# Shaping a minibinder for a Cohaesibacter phosphonate metabolism protein

A site that mixes hydrocarbon with charge poses a problem of balance: covering nonpolar surface is favorable, but each polar group withdrawn from water needs a new partner. The target, a putative phosphonate metabolism protein from Cohaesibacter, presented such a mixture, with leucines, prolines and aromatic rings lying among arginines and acidic residues.

Target sequence: MPRYAIFFVPLAEDPLNSAAADWLGRDVFSGASVARPSLVDGIDLEQFDALTASARRYGFHGTLKAPFALAEGKSIEELETKLEAYCKTLKPFTLPRFEVGQLGAFFALRPSEPSEPLKRLASNLVQDFDAFRAPLEEKDIVRRNPDKLTKSQRDNLFSWGYPYIFDDFRFHMTLTNPVPDALAPAFHSALVAHFASHIEEPREVLSLALYEEPEQGGFFTVRRQIRIG

Starting sequence of the 77-residue minibinder: QHFLDQELTPEQKKIFKLYLKWFGQQWKDFDDERDDLDDALGEDGQEFEARMQKKYAEFLEYLFSDEGSLESLEDFL

This is the structural model for those sequences.
Amino acid sequence: MPRYAIFFVPLAEDPLNSAAADWLGRDVFSGASVARPSLVDGIDLEQFDALTASARRYGFHGTLKAPFALAEGKSIEELETKLEAYCKTLKPFTLPRFEVGQLGAFFALRPSEPSEPLKRLASNLVQDFDAFRAPLEEKDIVRRNPDKLTKSQRDNLFSWGYPYIFDDFRFHMTLTNPVPDALAPAFHSALVAHFASHIEEPREVLSLALYEEPEQGGFFTVRRQIRIG
Amino acid sequence: QHFLDQELTPEQKKIFKLYLKWFGQQWKDFDDERDDLDDALGEDGQEFEARMQKKYAEFLEYLFSDEGSLESLEDFL
Repeated sequence: MPRYAIFFVPLAEDPLNSAAADWLGRDVFSGASVARPSLVDGIDLEQFDALTASARRYGFHGTLKAPFALAEGKSIEELETKLEAYCKTLKPFTLPRFEVGQLGAFFALRPSEPSEPLKRLASNLVQDFDAFRAPLEEKDIVRRNPDKLTKSQRDNLFSWGYPYIFDDFRFHMTLTNPVPDALAPAFHSALVAHFASHIEEPREVLSLALYEEPEQGGFFTVRRQIRIG
Repeated sequence: QHFLDQELTPEQKKIFKLYLKWFGQQWKDFDDERDDLDDALGEDGQEFEARMQKKYAEFLEYLFSDEGSLESLEDFL
């Protein structure tokens, strides 16, 4: 069964997307593999691929509404139509410039400061598109291990199908798996060098993107990118 | 980091590569059960990270000890 998500990604022509594809080894718009060497000193290509594999499966993205299966009686065409109409009601806004950050053991691009408009957009998308989300199955609930979540995260999981929303929302654009401590400085240096020229300025949110995972565990691609306004 | 600047013997280099491969597999096993990289930010992910950080500290002691060898690596891991 396919899953869908509403993510942020820069407009397709934005050079940041090419930089991300060159880092991850995959272009999320086309789904094509992108050959590259190891970009991190001290590890070979096999190791670099293994430490970026989860990020490559999702492709370059920032989560606004997490992946979901369609509710019974809903179609992808209905979702696309509502998202198009929804985007027409939105106004573009500016994110603070991105920076390379570490969240736990993994690296991502993060806005240099929190963005209230982005949190509000993500919160609204979760709520306004909830009718398209199929209920979680028992296996999906067990997989997320609710006993290890905070009360608010558990409430979010059971009510909205995903724990890290609303006040638990932490926007990021993932670039690696968790990496061993020994390699963290090398990864940080490589990421800063690779992305520096693309993250110098604040960045506008000009679109929303509908991503598709054709089957569980498969690769995500951009199905539609829809401009705001 | 200081470790990456050290001169390792050929055997120590092989041991380190195998350790990194093992680490990658530990994460892959954890992530496959989660089907979502963001779950790495939760309590389970923090506990996984803490276990791996501890294992890494033990690995460094092992790597530079008399016991550090390709023959003993499987038992250590």

All structures and binding outcomes described here were computed rather than measured. Each variant was built on the running best, initially the starting design, and compared with it. Edited positions always belong to the binder.

## 1. Positions 1, 17 and 35

Glutamine 1 to asparagine, lysine 17 to serine and aspartate 35 to histidine together left the ranking about the same. In helix 1, Ser17 hydrogen-bonded to target Gln47 but lacked the lysine's salt bridge to target Asp44. In the loop between helices 1 and 2, His35 gave up salt bridges to target Arg3 and Arg57 and lay against Arg143 and Gln216. Removing a negative charge near target Glu213 may have offset these losses, while position 1 lost only glancing contacts. The edits were not kept.

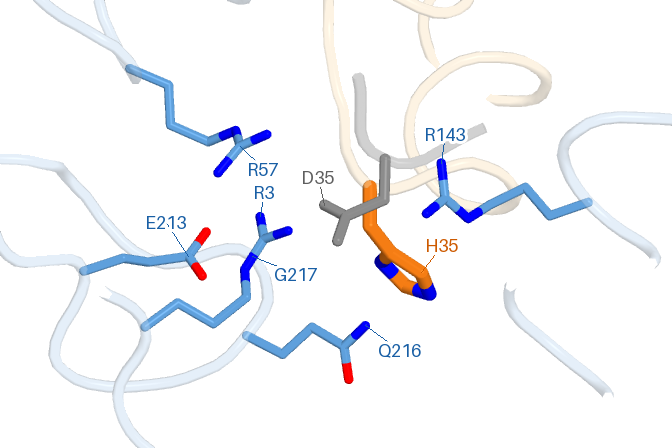
Aspartate 35 to histidine near target Arg3, Arg57, Arg143 and Glu213, with the old side chain gray, the new one orange and target residues blue. These views use one predicted model apiece and draw its polar contacts as dashes; the text goes by what most predictions agree on, which may be fewer bonds.

## 2. Position 20

Leucine 20 to alanine was predicted to impair binding greatly and was discarded. From helix 1, the leucine had reached target Gln47, Pro180 and Leu183. The variant could not be placed reliably on the target, but a methyl group was probably too short to cover this largely nonpolar patch.

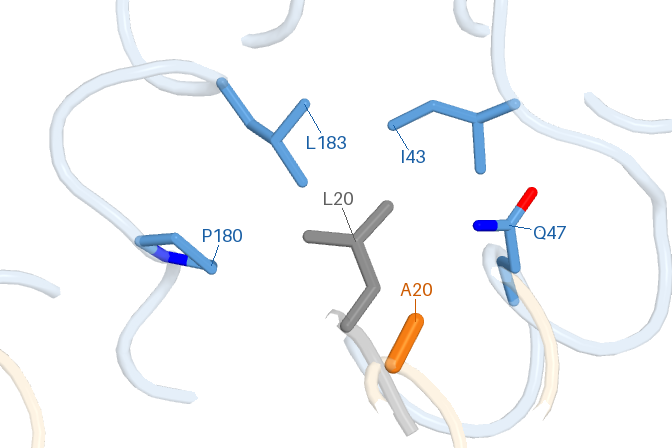
Leucine 20 to alanine, with target Ile43, Gln47, Pro180 and Leu183.

## 3. Position 23

Phenylalanine 23 to tryptophan ranked about level with the running best. The phenyl ring, on helix 1, had rested against target Leu51, Pro178, Val179 and Pro180. Tryptophan stayed against Val179 and Pro180 and hydrogen-bonded to the Pro178 backbone, but lost Leu51. The exchange appeared even, and phenylalanine remained.

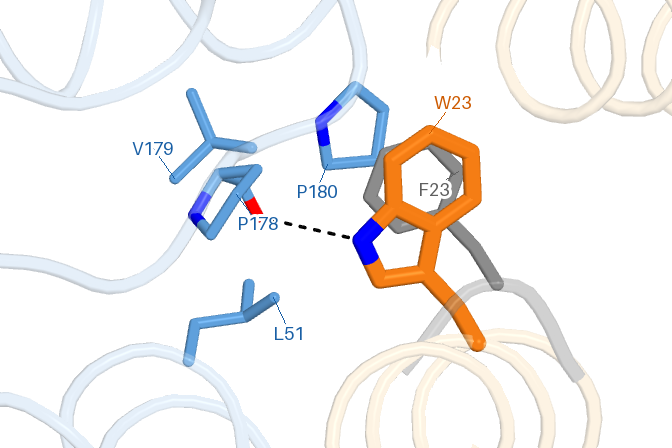
Phenylalanine 23 to tryptophan, with target Leu51, Pro178, Val179 and Pro180.

## 4. Position 41

Changing leucine 41 to tryptophan made little difference to predicted binding. This loop position still met target Leu103 and Phe106, and the larger ring also reached Arg170 and His172. Losses elsewhere, including the contact of binder Leu37 with target Thr174, may have cancelled the gain. Leucine stayed.

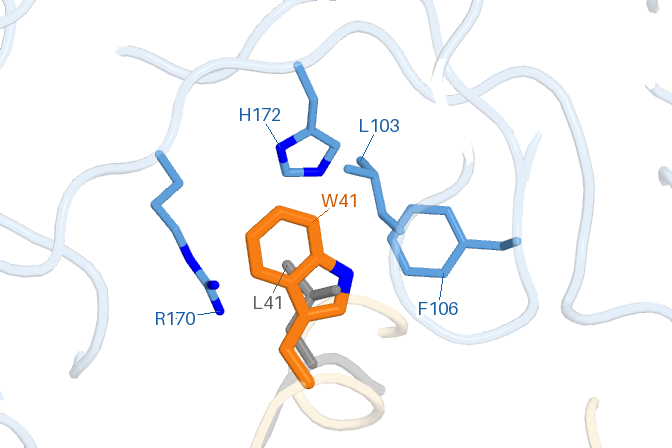
Leucine 41 to tryptophan, with target Leu103, Phe106, Arg170 and His172.

## 5. Positions 27 and 53

The variant combining tryptophan 27 to serine with glutamine 53 to histidine ranked lower and was dropped. Trp27, on helix 1, had hydrogen-bonded to target Ser54 and covered Asn177 and Pro178, while Gln53, on helix 2, had met target Asp181. Loss of the broad indole ring was a plausible cause, but there was no dependable model of the complex, and neither edit was tested alone.

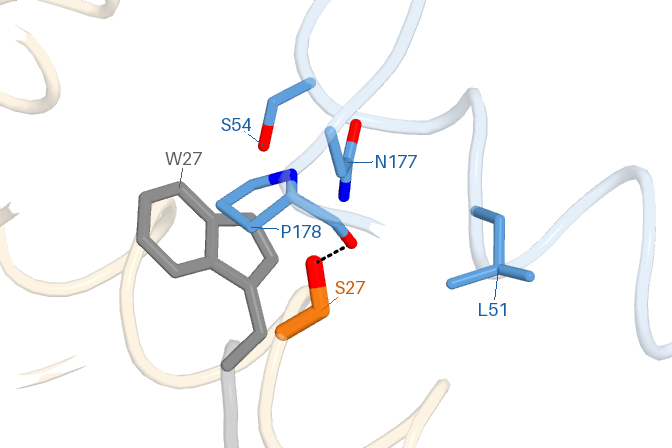
Tryptophan 27 to serine, with target Leu51, Ser54, Asn177 and Pro178.

## 6. Positions 20 and 34

With leucine 20 to alanine and arginine 34 to methionine, the design was predicted to bind far worse. Its placement was uncertain, so the fate of the backbone hydrogen bond between binder Arg34 and target Arg143 was unknown. Shortening Leu20 had already caused a large decline alone and could account for this one. Neither edit was kept.

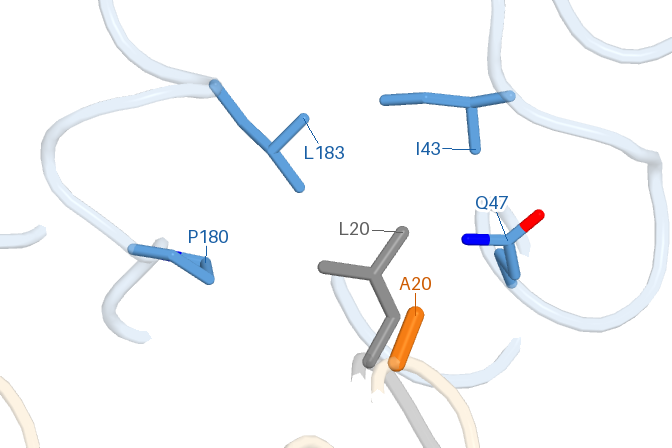
Leucine 20 to alanine, beside target Ile43, Gln47, Pro180 and Leu183.

## 7. Positions 23 and 33

Phenylalanine 23 to leucine, paired with glutamate 33 to glutamine, was predicted to impair binding and was set aside. Glu33, late in helix 1, had only grazed target Arg143, so suspicion fell on position 23, where leucine might cover target Leu51 and Pro180 less fully than an aromatic ring. No reliable structure was available to support this inference.

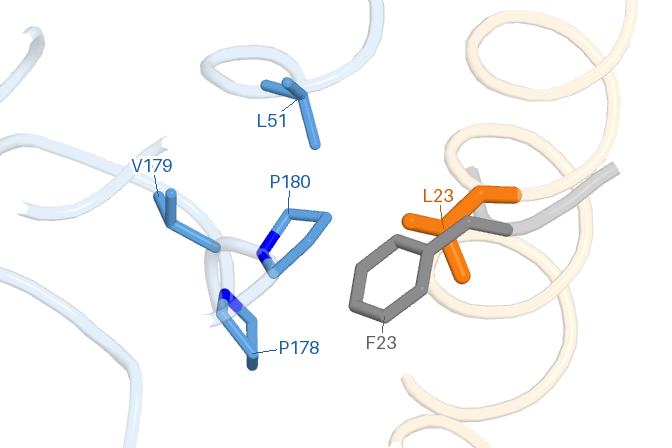
Phenylalanine 23 to leucine, with target Leu51, Pro178, Val179 and Pro180.

## 8. Position 40

Alanine 40 to phenylalanine was predicted to improve binding. The loop alanine had touched only target Phe106, whereas the ring also reached Ala105 and Pro178. The added nonpolar contact apparently outweighed a lost hydrogen bond between binder Glu49 and the target Ala105 backbone. This variant became the running best.

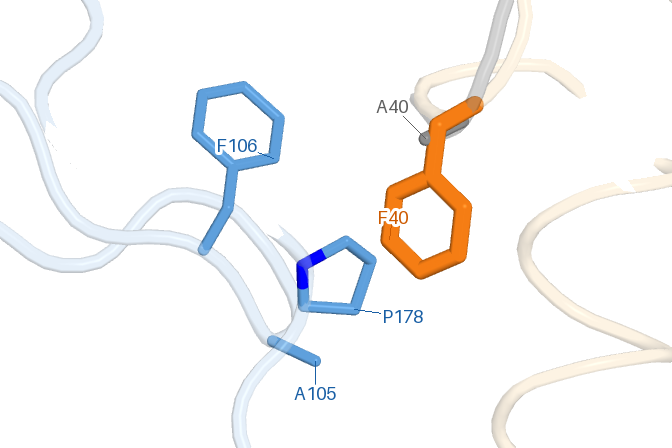
Alanine 40 to phenylalanine, with target Ala105, Phe106 and Pro178.

## 9. Position 42

Glycine 42 to serine ranked far lower and was rejected. The loop glycine had scarcely met target Tyr164, and serine formed a backbone hydrogen bond to it. Contacts elsewhere were both gained and lost, leaving the large decline unexplained. The loop may have needed a backbone conformation that glycine adopts more easily.

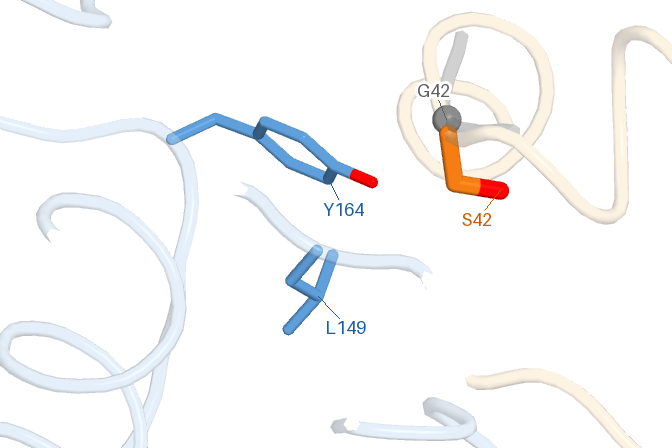
Glycine 42 to serine, with target Leu149 and Tyr164.

## 10. Position 21

Changing lysine 21 to leucine gave a variant predicted to bind worse. On helix 1, the lysine had only brushed target Glu46, while leucine settled against Glu46 and Gln47. However, binder Phe16 lost contact with target Ala182 and Leu183, and binder Trp27 lost its hydrogen bond to target Ser54. These costs may have exceeded the local gain, and the running best was unchanged.

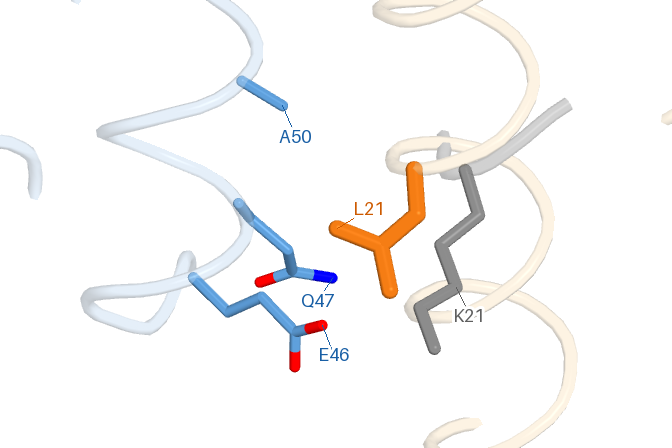
Lysine 21 to leucine, with target Glu46, Gln47 and Ala50.

## 11. Positions 21, 31 and 39

Lysine 21 to leucine, aspartate 31 to leucine and aspartate 39 to alanine together ranked far higher, and all were carried forward. Leu21 again lay against target Glu46 and Gln47. Position 31, in helix 1, gave up a hydrogen bond to target Ser54, and loop position 39 gave up a salt bridge to target Arg144. Their replacements made only faint contacts, although binder Asp32 gained a backbone hydrogen bond to target Arg143.

Because Leu21 alone had ranked lower, the benefit presumably depended on one or both aspartate edits. A carboxylate can cost more to strip of water than its contacts repay, and removing these may also have eased repulsion within a very acidic stretch of the binder.

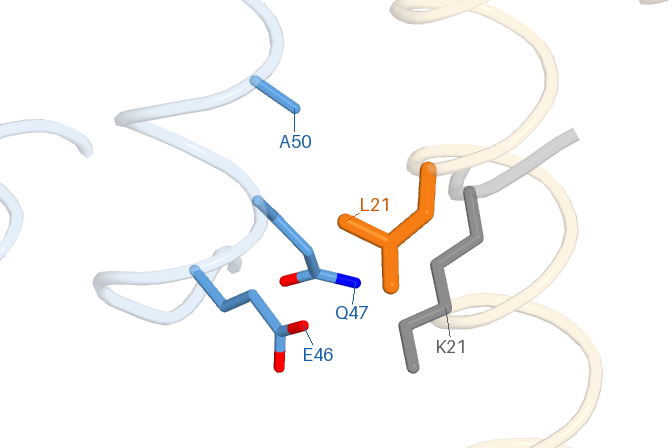
Lysine 21 to leucine, beside target Glu46, Gln47 and Ala50.

## 12. Position 23

In the new background, phenylalanine 23 to tryptophan left predicted binding essentially unchanged. The indole again traded contact with target Leu51 for a hydrogen bond to the Pro178 backbone, while retaining Val179 and Pro180. Either aromatic ring seemed adequate, and phenylalanine was retained.

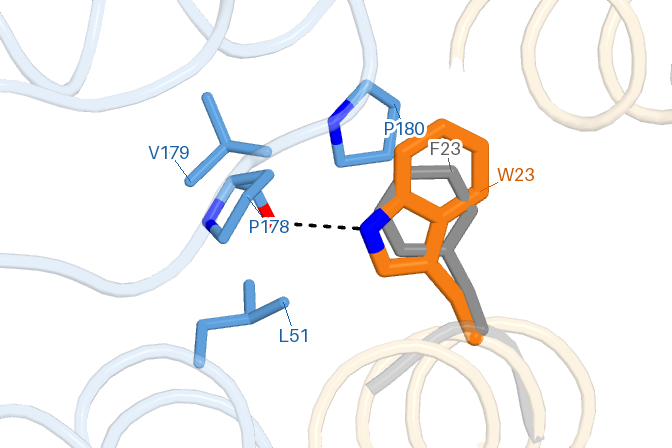
Phenylalanine 23 to tryptophan, beside target Leu51, Pro178, Val179 and Pro180.

## 13. Positions 21 and 37

Leucine 21 to lysine with leucine 37 to glutamate was predicted to impair binding severely, and both leucines stayed. Lys21 kept only a slight contact with target Glu46. In the loop, Leu37 had nestled among target Ser54, Tyr58 and Thr174; glutamate kept Tyr58 and hydrogen-bonded to target His61 and Thr63. Those bonds probably failed to repay the burial of a charge, although the reversion at position 21 may have contributed.

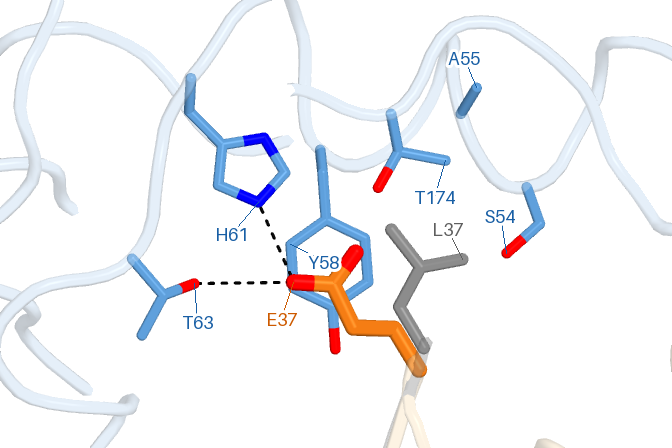
Leucine 37 to glutamate, with target Ser54, Tyr58, His61, Thr63 and Thr174.

## 14. Position 34

Arginine 34 to phenylalanine ranked about the same and was not adopted. At the end of helix 1, the ring lay against target Arg143 and Arg144, which the arginine had only skimmed. Binder Asp32 and Asp35 lost backbone hydrogen bonds to those same residues, perhaps cancelling the benefit.

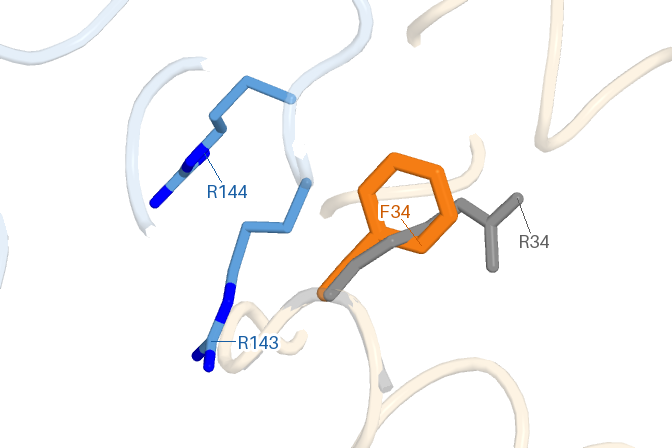
Arginine 34 to phenylalanine, with target Arg143 and Arg144.

## 15. Position 49

The variant carrying glutamate 49 to asparagine was predicted to bind better and became the running best. On helix 2, glutamate had pressed against target Ala105, which asparagine hardly reached, and binder Gln53 lost a hydrogen bond to target Asp181. The contacts therefore did not explain the gain. Withdrawing a charge from a nonpolar surface was one possible cause.

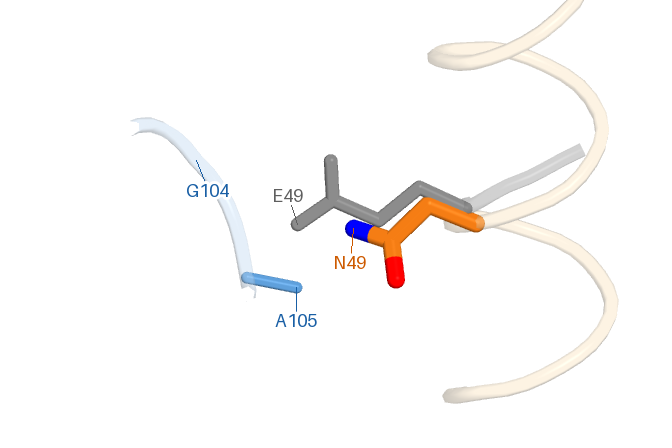
Glutamate 49 to asparagine, with target Gly104 and Ala105.

## 16. Positions 31 and 32

Leucine 31 to glutamine and aspartate 32 to glutamate had no appreciable joint effect on the ranking and were not kept. Gln31 made fuller contact with target Ser54 than leucine had, and Glu32 preserved the backbone hydrogen bond to target Arg143. This suggested that position 31 did not specifically require a hydrophobic side chain.

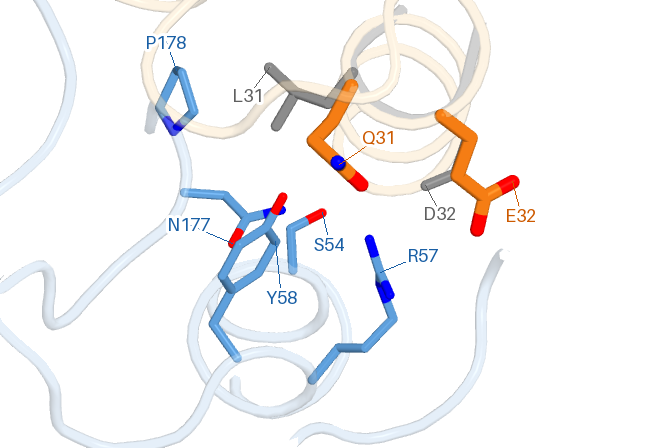
Leucine 31 to glutamine and aspartate 32 to glutamate, with target Ser54, Arg57, Tyr58, Asn177 and Pro178.

## 17. Position 23

Phenylalanine 23 to serine ranked far lower and was discarded. The ring had spanned target Leu51, Val179 and Pro180, whereas serine only just reached Pro180. A small polar group apparently left this hydrophobic patch uncovered, consistent with the tolerance of tryptophan and the lower rank of the variant containing leucine.

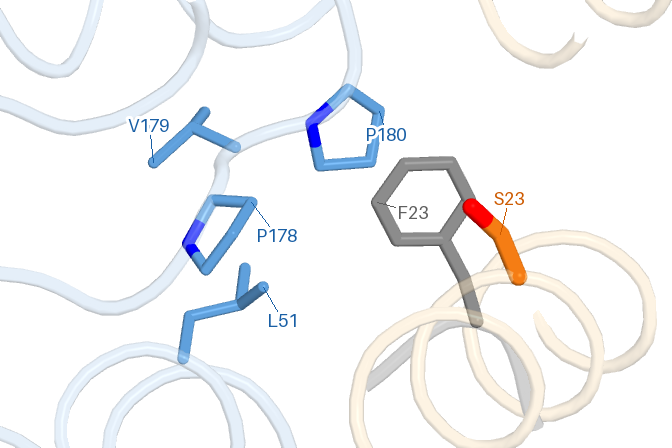
Phenylalanine 23 to serine, with target Leu51, Pro178, Val179 and Pro180.

## 18. Positions 3 and 60

Phenylalanine 3 to valine and leucine 60 to glutamate were together predicted to improve binding, and both were kept. Neither original residue had contacted the target consistently. Val3, in the N-terminal loop, now lightly touched target Leu183, and Glu60, on helix 2, grazed target Ala182. Binder Leu4 also gained contact with target Gly42. The N terminus may have seated better, but these modest changes did not establish a cause or single out either edit.

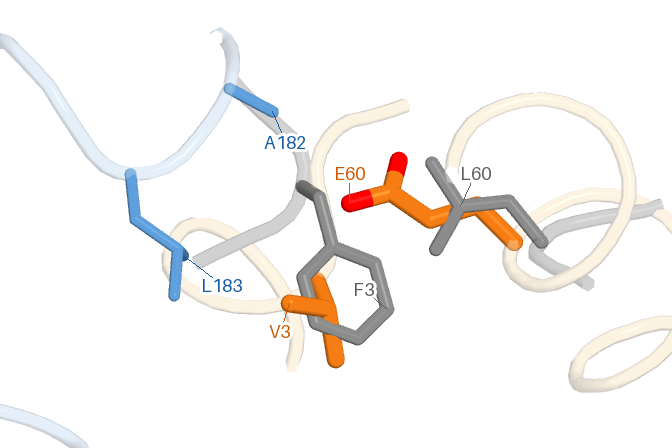
Phenylalanine 3 to valine and leucine 60 to glutamate, with target Ala182 and Leu183.

## The resulting design and the target's preferences

Variant 18 was the best overall and ranked far higher than the start, with a confidently predicted interface. It carried the new residues Val3, Leu21, Leu31, Ala39, Phe40, Asn49 and Glu60.

Final sequence: QHVLDQELTPEQKKIFKLYLLWFGQQWKDFLDERDDLDAFLGEDGQEFNARMQKKYAEFEEYLFSDEGSLESLEDFL

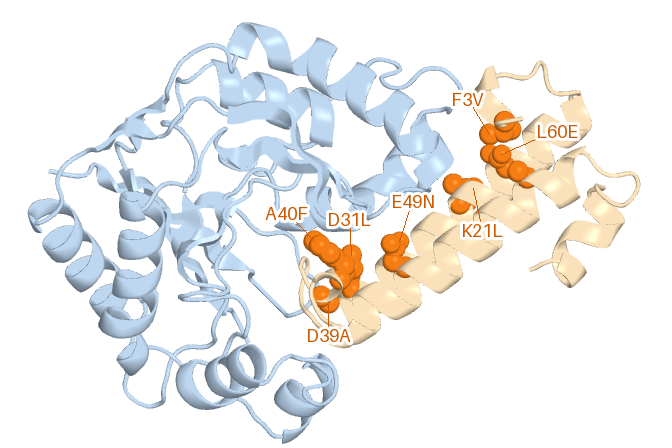
The final complex, with the target pale blue, the binder pale orange and side chains that differ from the start as orange spheres.

The predictions favored a hydrophobic face on helix 1, set against target Leu51, Pro178 to Pro180, and Leu183. This meant leucine at binder position 20, an aromatic ring at 23 and, less certainly, tryptophan at 27. In the binder's loop, they favored phenylalanine at 40 beside target Phe106, glycine at 42 and probably leucine at 37. Polar contacts, including binder Asp38 with target Tyr162 and His172 and binder Glu47 with target Lys148, appeared in both the starting and final models but were never tested.

The predictions also favored neutral asparagine over glutamate at binder position 49, while the edits at 21, 31 and 39, and those at 3 and 60, were supported only as sets. They argued against small side chains at 20 or 23, serine at 42 and, probably, a buried acid at 37. Larger rings at 23 or 41, or a new one at 34, brought no predicted advantage.